A binder for this site on thymidylate kinase from an unclassified Acidobacteriota bacterium faced a problem of mixed chemistry. The target's helices offered leucine, valine, isoleucine and alanine to be covered, but charged side chains and loop backbone lay close by, and such polar groups are costly to bury without a partner. All structures and binding outcomes described here were predicted by computation, not measured.

Target sequence: MENSLKYPGKLITLEGLDGCGKSTQVALEAERLRHSGFPVTVTREPGGTAVGQQVRDIVLHAERDAVTPLAELALMFAARAEHIEQVILPALRAGELVLCDRFTDSSVAYQGYGRGIPWEVIGSLENLLCQGVRPDLTVILEIDPATGVIRTGHRNRAASESATRFEQEGIEFFDRVRQGYREIARREPDRVRLVNGQGSIAEVHERVQQVVDEFLKAAGKRAVSQFEQGADFP

Starting binder, a 78-residue minibinder: MTLVERIKALIRKIKKRIRQIKEGTISPEDALREAKKASRELASIVFDLENTEEVRRLFKELLMDFIEFTLLVQKLFQ

Modelled complex:
């Protein structure tokens, strides 16, 4: 229920199916915003901290049934809590734009809609561990589920790693996740914007930057290029 | 048992298993069995969470100990 209004910075998250191009779009948008004069921190989940990497290692290499789905979800939230404390909150307090590749909406989409964990349980973990930090804007890059399965399969073969628990799922799982992202956007239309993630990298980035610019204007954030609106002036 | 007592009890169990692994006094198979039990108990706690500062603090400690325990068990099977 709490929002992020208690910090001068803004948390912008990118979400979507595996293979939707989130990391590419985060890098492009960060470069654009920095060139415009915004202070930007780029980060991601999992793996944004040492704890996040440990959780990733557990998820990738867990013996069958050694970690229950609810325990796994709790570990992801432990990684998130550490990421909030060590990376996100300091940047938000410093007045930065934080661009984060995946956040709590991923848990709702994948573990909630994909795996059937009750969203009330996900909400309880968020309320307990996330210190009221919520995205100010979430951009969901939507792609066809079949495209996501194909792109993920090629990545796993090229990387020679075992598939993650989610990447081994079939098209039906990814369709549930996509529908989950659509429902997230329907429930919170002021925070969450669904963007067509299909097309060239440049075409998708044009859509992303338009949404981000609209958000920044509505939030009263301007690049530090004029005296009237600067994070340099407390 | 209260939620707080359940969290504290699980922390104690996990810390004991971590010590046993580090001292070499538990077999890999027994350590895995105990990790599965801890995971189920953790899941039960997640289902019953309360939003208080004491639960937040203790639950964070529990999660960090469970991460260490799980990683140590994984190493025993490599």
């Amino acid at each position: 229920m709490e929002n992020s209004l208690k910090y001068p910075g803004k948390l912008i998250t990118l979400e979507g199916l595996d293979g939707c191009g989130k990391s590419t779009q985060v890098a492009l948008e960060a470069e654009r915003l920095r060139h415009s004069g915004f202070p930007v921190t780029v980060t991601r989940e999992p793996g944004g901290t040492a704890v996040g990497q440990q959780v990733r290692d557990i998820v990738l290499h867990a013996e069958r049934d050694a970690v229950t789905p609810l325990a796994e979800l709790a570990l992801m939230f432990a990684a998130r809590a550490e990421h909030i404390e060590q990376v996100i909150l300091p940047a938000l307090r410093a007045g930065e734009l934080v661009l984060c590749d995946r956040f709590t909406d991923s848990s709702v989409a994948y573990q909630g809609y994909g795996r059937g964990i009750p969203w009330e349980v996900i909400g309880s973990l968020e309320n307990l561990l996330c210190q009221g930090v919520r995205p100010d804007l979430t951009v969901i890059l939507e792609i066809d589920p079949a495209t996501g399965v194909i792109r993920t399969g090629h990545r796993n073969r090229a990387a020679s790693e075992s598939a993650t628990r989610f990447e081994q799922e079939g098209i039906e799982f990814f369709d549930r996740v996509r529908q989950g992202y659509r429902e997230i956007a329907r429930r919170e239309p002021d925070r969450v914007r669904l963007v067509n993630g299909q097309g060239s990298i440049a075409e998708v980035h044009e859509r992303v930057q338009q949404v981000v610019d609209e958000f920044l204007k509505a939030a009263g954030k301007r690049a530090v290029s004029q005296f009237e609106q600067g994070a340099d002036f407390p | 048992m209260t939620l707080v007592e359940r969290i504290k009890a699980l922390i104690r169990k996990i810390k004991k298993r971590i010590r046993q692994i580090k001292e070499g006094t538990i077999s890999p198979e027994d350590a895995l069995r105990e990790a599965k039990k801890a995971s189920r108990e953790l899941a039960s706690i997640v289902f019953d969470l309360e939003n208080t500062e004491e639960v937040r603090r203790l639950f964070k400690e529990l999660l960090m100990d469970f991460i260490e325990f799980t990683l140590l068990v994984q190493k025993l099977f490599q």

The binder met the target through its second and third helices and the loop between them. Each step altered the incumbent, the best design up to that point, and was compared with it.

The first step, S39A, changed a helix 2 serine that hydrogen-bonded to the backbone of target T68. Predicted affinity decreased sharply, and no reliable binding pose emerged. Alanine lacks the hydroxyl, so the loss of a polar anchor was the likely cause.

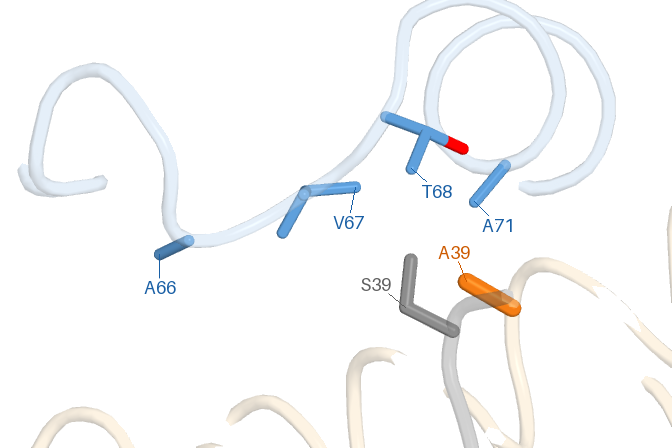
S39A near target A66, V67, T68 and A71, with the old side chain gray, the new one orange and target residues blue. Only one of the repeated predictions is pictured each time, with dashes for its possible hydrogen bonds; only those that persist from model to model count as bonds in the text.

F66K replaced a helix 3 phenylalanine that rested against target L75. The variant was predicted to bind better and became the incumbent. Lysine kept the L75 contact, binder V46 reached target L70, and binder K60 gained a salt bridge to target E82, although S39 lost its bond to T68. Lysine's methylenes could plausibly cover the leucine while its charged tip suited the polar surroundings better than a ring.

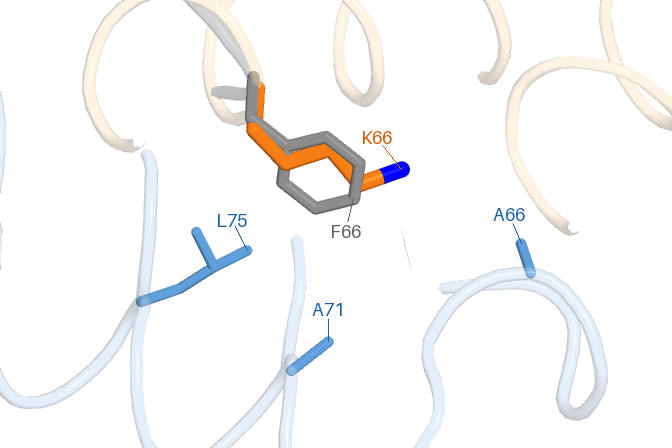
F66K with target A66, A71 and L75.

L32F + A43F changed two helix 2 residues: L32 grazed target A66, and A43 lay against target L70. The pair was predicted to destabilize the complex severely. F32 spread over target R64, D65 and A66, and F43 still met L70, but binder L42, V46 and K66 lost contacts. Added bulk may have propped the surfaces apart, though neither ring could be blamed individually.

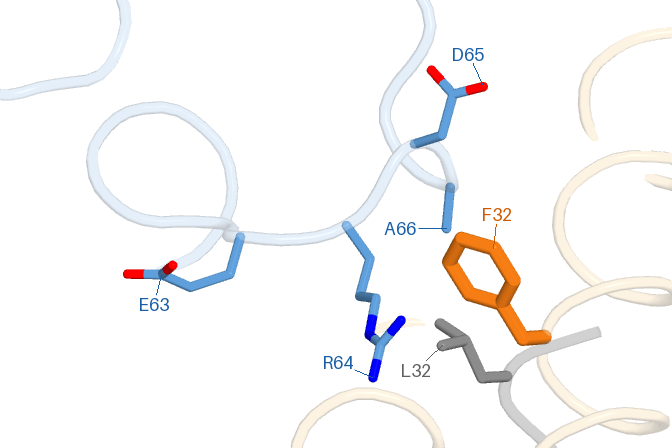
L32F beside target E63, R64, D65 and A66.

Q74R altered a helix 3 glutamine that only brushed target D57, I58, H61 and A62. Predicted affinity increased, and the change was carried forward. Arginine hydrogen-bonded to the backbone of D57 and lay against H61, suggesting that its longer reach turned loose proximity into definite contact.

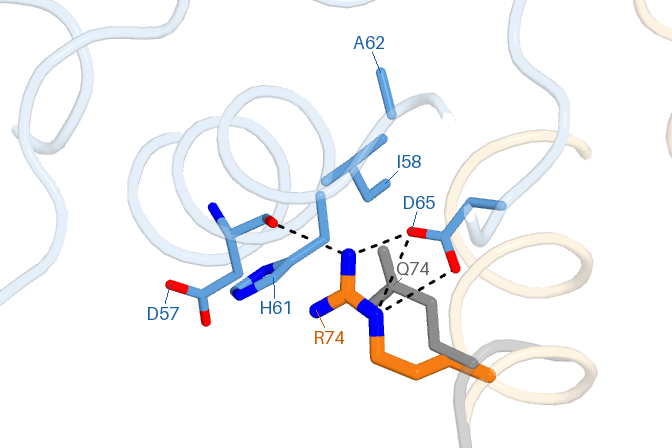
Q74R among target D57, I58, H61, A62 and D65.

N51D placed a charge in the binder's loop, where asparagine touched target N127. Predicted affinity was essentially unchanged, and the incumbent stayed. Aspartate merely skimmed target N127 and L128, so the original contact probably contributed little.

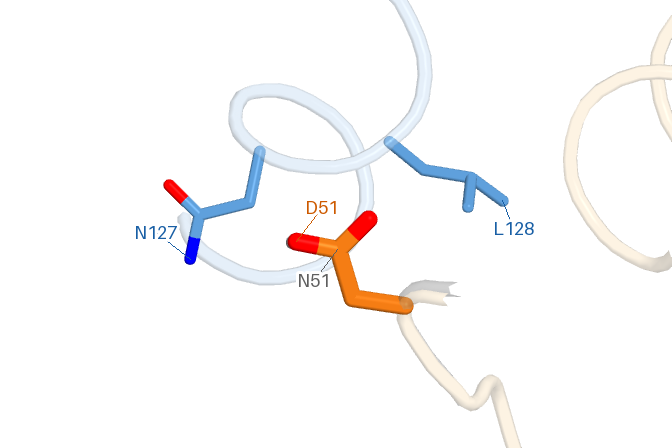
N51D near target N127 and L128.

In L71D, aspartate replaced a helix 3 leucine seated on target Q54 and I58. The variant was predicted to bind far worse, with no dependable pose. A short, charged side chain presumably could not cover the isoleucine and was costly to strip of water.

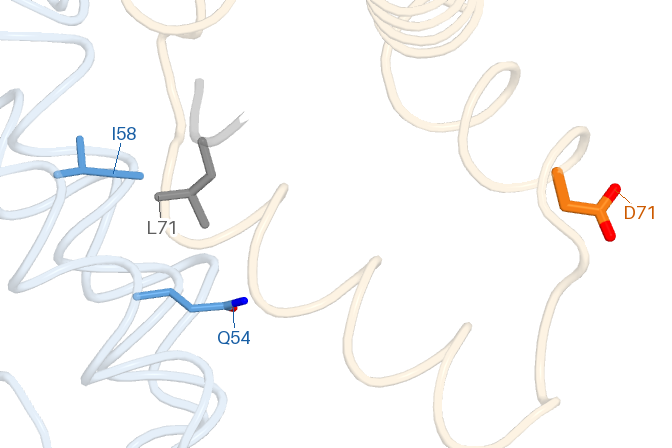
L71D overlaid on the incumbent's pose, with target Q54 and I58.

E50A + L71I exchanged the same leucine for its isomer and shortened a loop glutamate that hardly met target L128. Predicted affinity fell steeply, and the pose again became uncertain. Isoleucine branches closer to the backbone and may have fitted poorly, but the effect of losing the glutamate could not be separated.

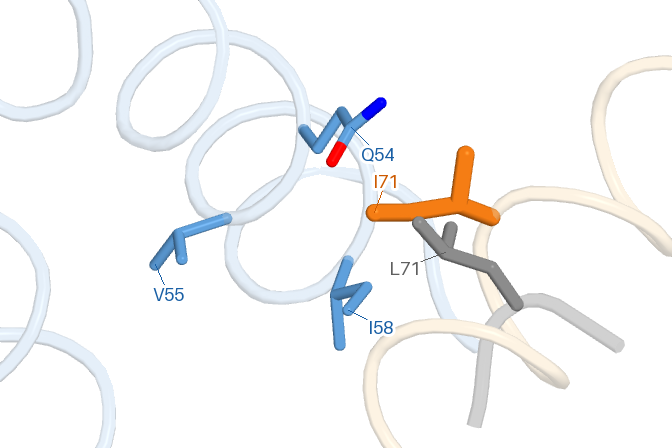
L71I with target Q54, V55 and I58.

R40K swapped positive side chains at a helix 2 position that had only glancing contact with target T68. Predicted binding stayed about level, and arginine was retained. Lysine was just as peripheral, which probably explained the tolerance. Binder R56 gained a hydrogen bond to the backbone of target L128 without evident benefit.

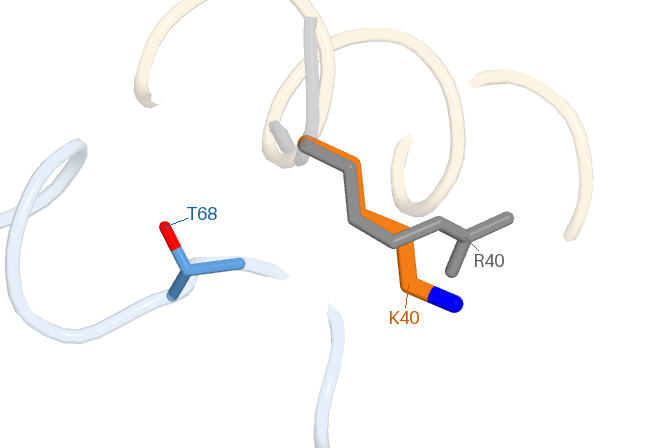
R40K beside target T68.

I67V removed one carbon from a helix 3 residue nestled among target Q54, V55, I58 and L75. This was predicted to destabilize the complex greatly. Valine held V55 and I58 but no longer reached Q54 or L75, and binder R74 left target H61. A new contact between binder M64 and target A78 did not compensate for what was probably an underfilled pocket.

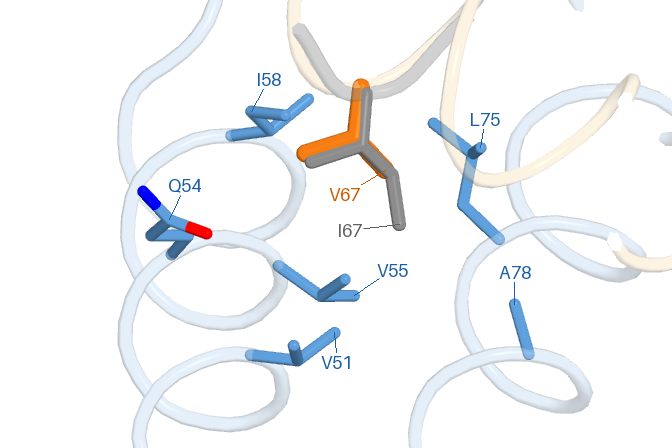
I67V among target V51, Q54, V55, I58, L75 and A78.

S39Q + T52L returned to the serine, which now hydrogen-bonded to the backbone of target A66 and touched target V67, and also changed a loop threonine at the fringe of target L128. The variant was predicted to bind much worse and had no trustworthy pose. Glutamine can form hydrogen bonds but may have been too long here, although T52L could also have contributed.

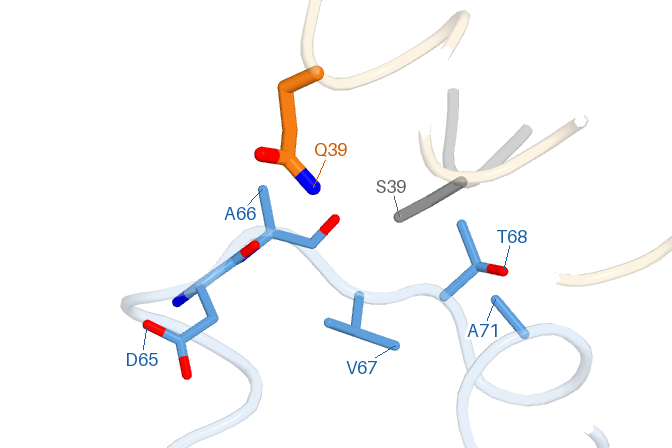
S39Q overlaid on the incumbent's pose, with target D65, A66, V67, T68 and A71.

S39V changed that serine alone, at its contact with target A66 and V67. Predicted affinity dropped substantially. Valine settled on target T68 and A71 without the hydrogen bond, while binder L42 lost target A71 and binder L63 and K66 lost target L75. With the alanine and glutamine variants, this suggested a need for a side chain both small and polar.

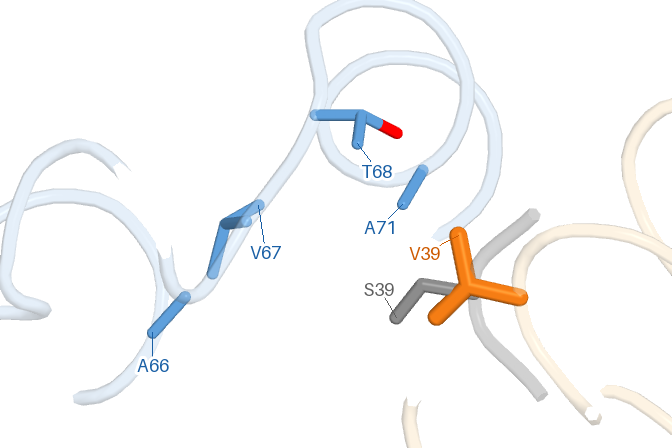
S39V with target A66, V67, T68 and A71.

T52A + L63R combined a change at the loop threonine near target L128 with one at a helix 3 leucine that covered target A74, L75 and A78. The complex was predicted to be strongly destabilized, and no convincing pose was found. Forcing a large cation onto that nonpolar patch was the likelier cause, though neither change was tested alone.

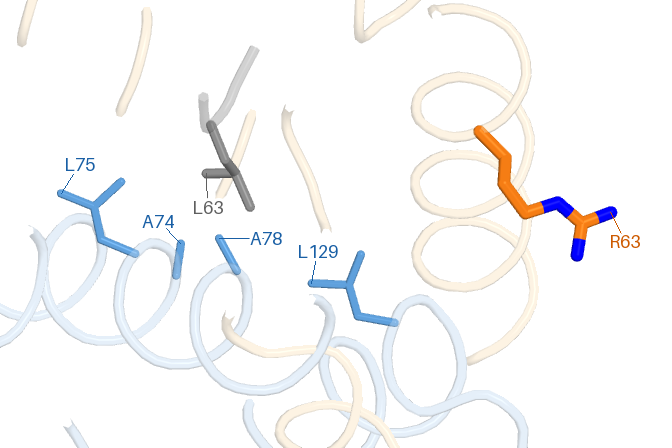
L63R overlaid on the incumbent's pose, with target A74, L75, A78 and L129.

L71F put an aromatic ring in place of the leucine on target Q54 and I58. Predicted affinity decreased. The ring made only slight contact with I58, binder I67 lost that residue, and binder L63 lost target L75. Taken with the other changes at position 71, this implied that shape mattered as well as hydrophobicity.

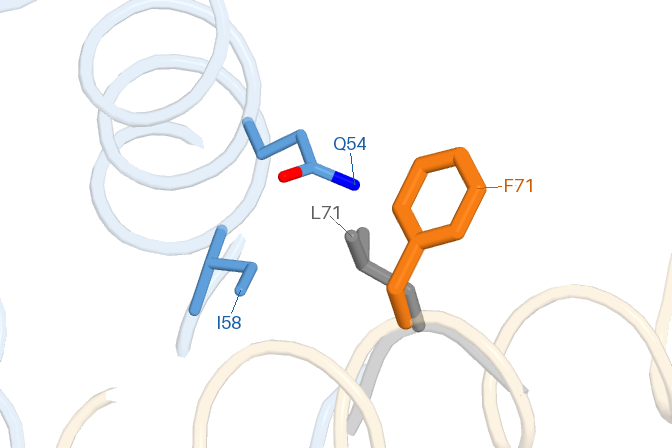
L71F beside target Q54 and I58.

A43D + R74A changed the alanine against target L70 and the arginine engaging target D57 and H61. Together they were predicted to stabilize the complex, giving a new incumbent. D43 hydrogen-bonded to target T68 and the backbone of target A71 while touching T68 and L70, whereas binder A74 made no lasting contact. Binder S39 gained contact with target T68, binder T70 reached target V67, and binder R56 bonded to the backbone of target L128, though binder M64 left target E82. The carboxylate may have capped the start of a target helix, where backbone NH groups lack partners, but the gain could be credited only to the pair.

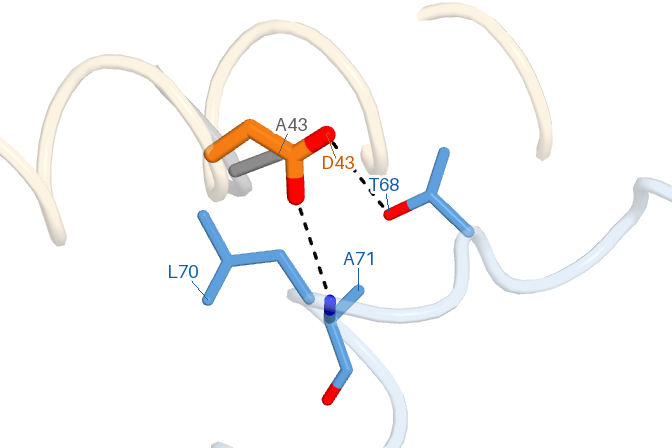
A43D with target T68, L70 and A71.

A35M + F59V enlarged a helix 2 alanine that grazed target A66 and shrank a helix 3 phenylalanine spanning target L125, L128 and L129. A large decrease in predicted affinity followed. Methionine rested on A66, but valine reached only L128, and binder L32, K36 and S39 lost contacts with the target loop. Uncovered leucines, crowding at the loop, or both could have been responsible.

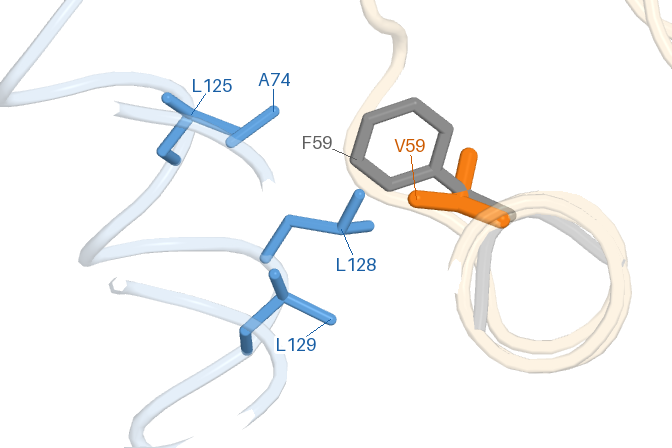
F59V near target A74, L125, L128 and L129.

S39Q + R56E changed the serine that met target A66 and T68, together with a helix 3 arginine that bonded to the backbone of target L128 and lay along L128 and Q131. This variant was predicted to bind far worse, without a credible pose. Glutamate cannot donate arginine's hydrogen bond, but S39Q had already featured in a large predicted loss, so the cost of reversing the charge remained unknown.

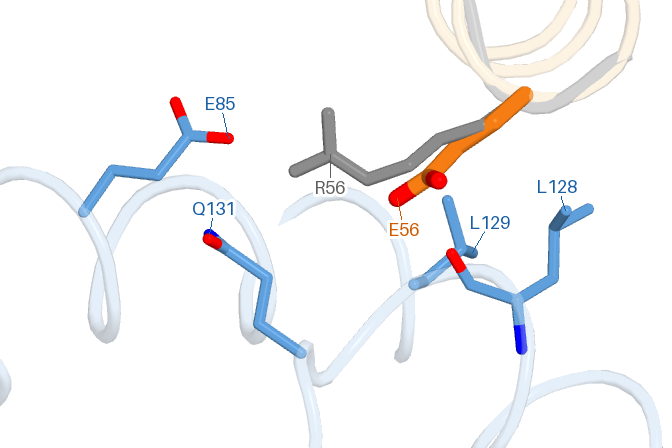
R56E overlaid on the incumbent's pose, with target E85, L128, L129 and Q131.

A35L enlarged only the alanine bordering target A66. The change was predicted to destabilize the complex. Leucine made no firmer contact, binder S39 lost target T68, and binder R56 and K66 lost hydrogen bonds to the backbone of target L128 and A66, respectively, although binder M64 regained target E82. As with methionine, extra bulk may have disturbed the binder's seating against the loop.

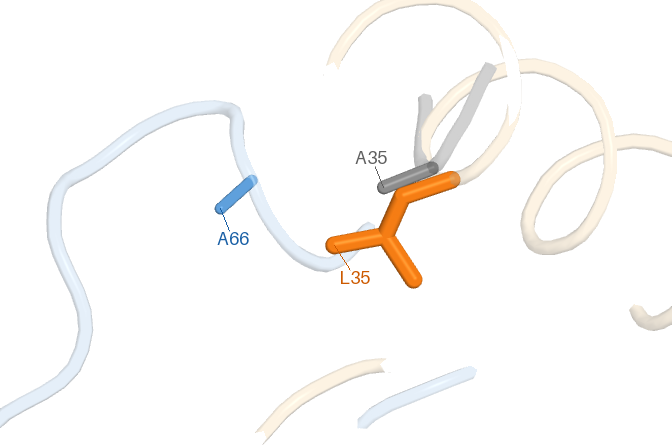
A35L beside target A66.

The best design overall came from the A43D + R74A step and differed from the start by A43D + F66K + Q74A. It was predicted to bind far better than the starting binder, with a confidently modelled interface.

Final binder: MTLVERIKALIRKIKKRIRQIKEGTISPEDALREAKKASRELDSIVFDLENTEEVRRLFKELLMDKIEFTLLVAKLFQ

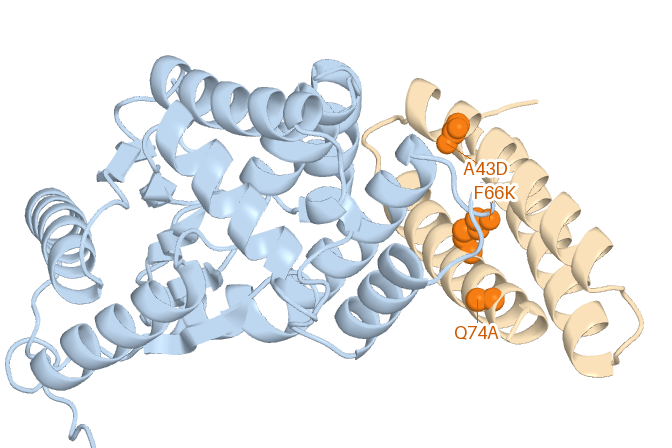
The final complex, with the target pale blue, the binder pale orange and side chains that differ from the start shown as orange spheres.

For this target, the predictions favored a closely fitted nonpolar face on binder helix 3: F59 across target L125, L128 and L129, L63 over target A74, L75 and A78, I67 among target Q54, V55, I58 and L75, and L71 on target Q54 and I58. Single changes supported isoleucine at 67 and leucine at 71, while the evidence at 59 and 63 came from pairs.

Beside that face, the predictions favored polar groups matched to the target's loop and backbone: a small hydroxyl at binder position 39, lysine at 66 and, in combination with alanine at 74, aspartate at 43. Binder R56 bonded to target backbone and binder K60 paired with target E82 and E85, though neither was varied alone. Binder positions 40 and 51 tolerated conservative changes. The features to avoid, on these predictions, were charge within the nonpolar face, a shorter residue at 67, a ring at 71, bulk at 35 and any loss of serine at 39.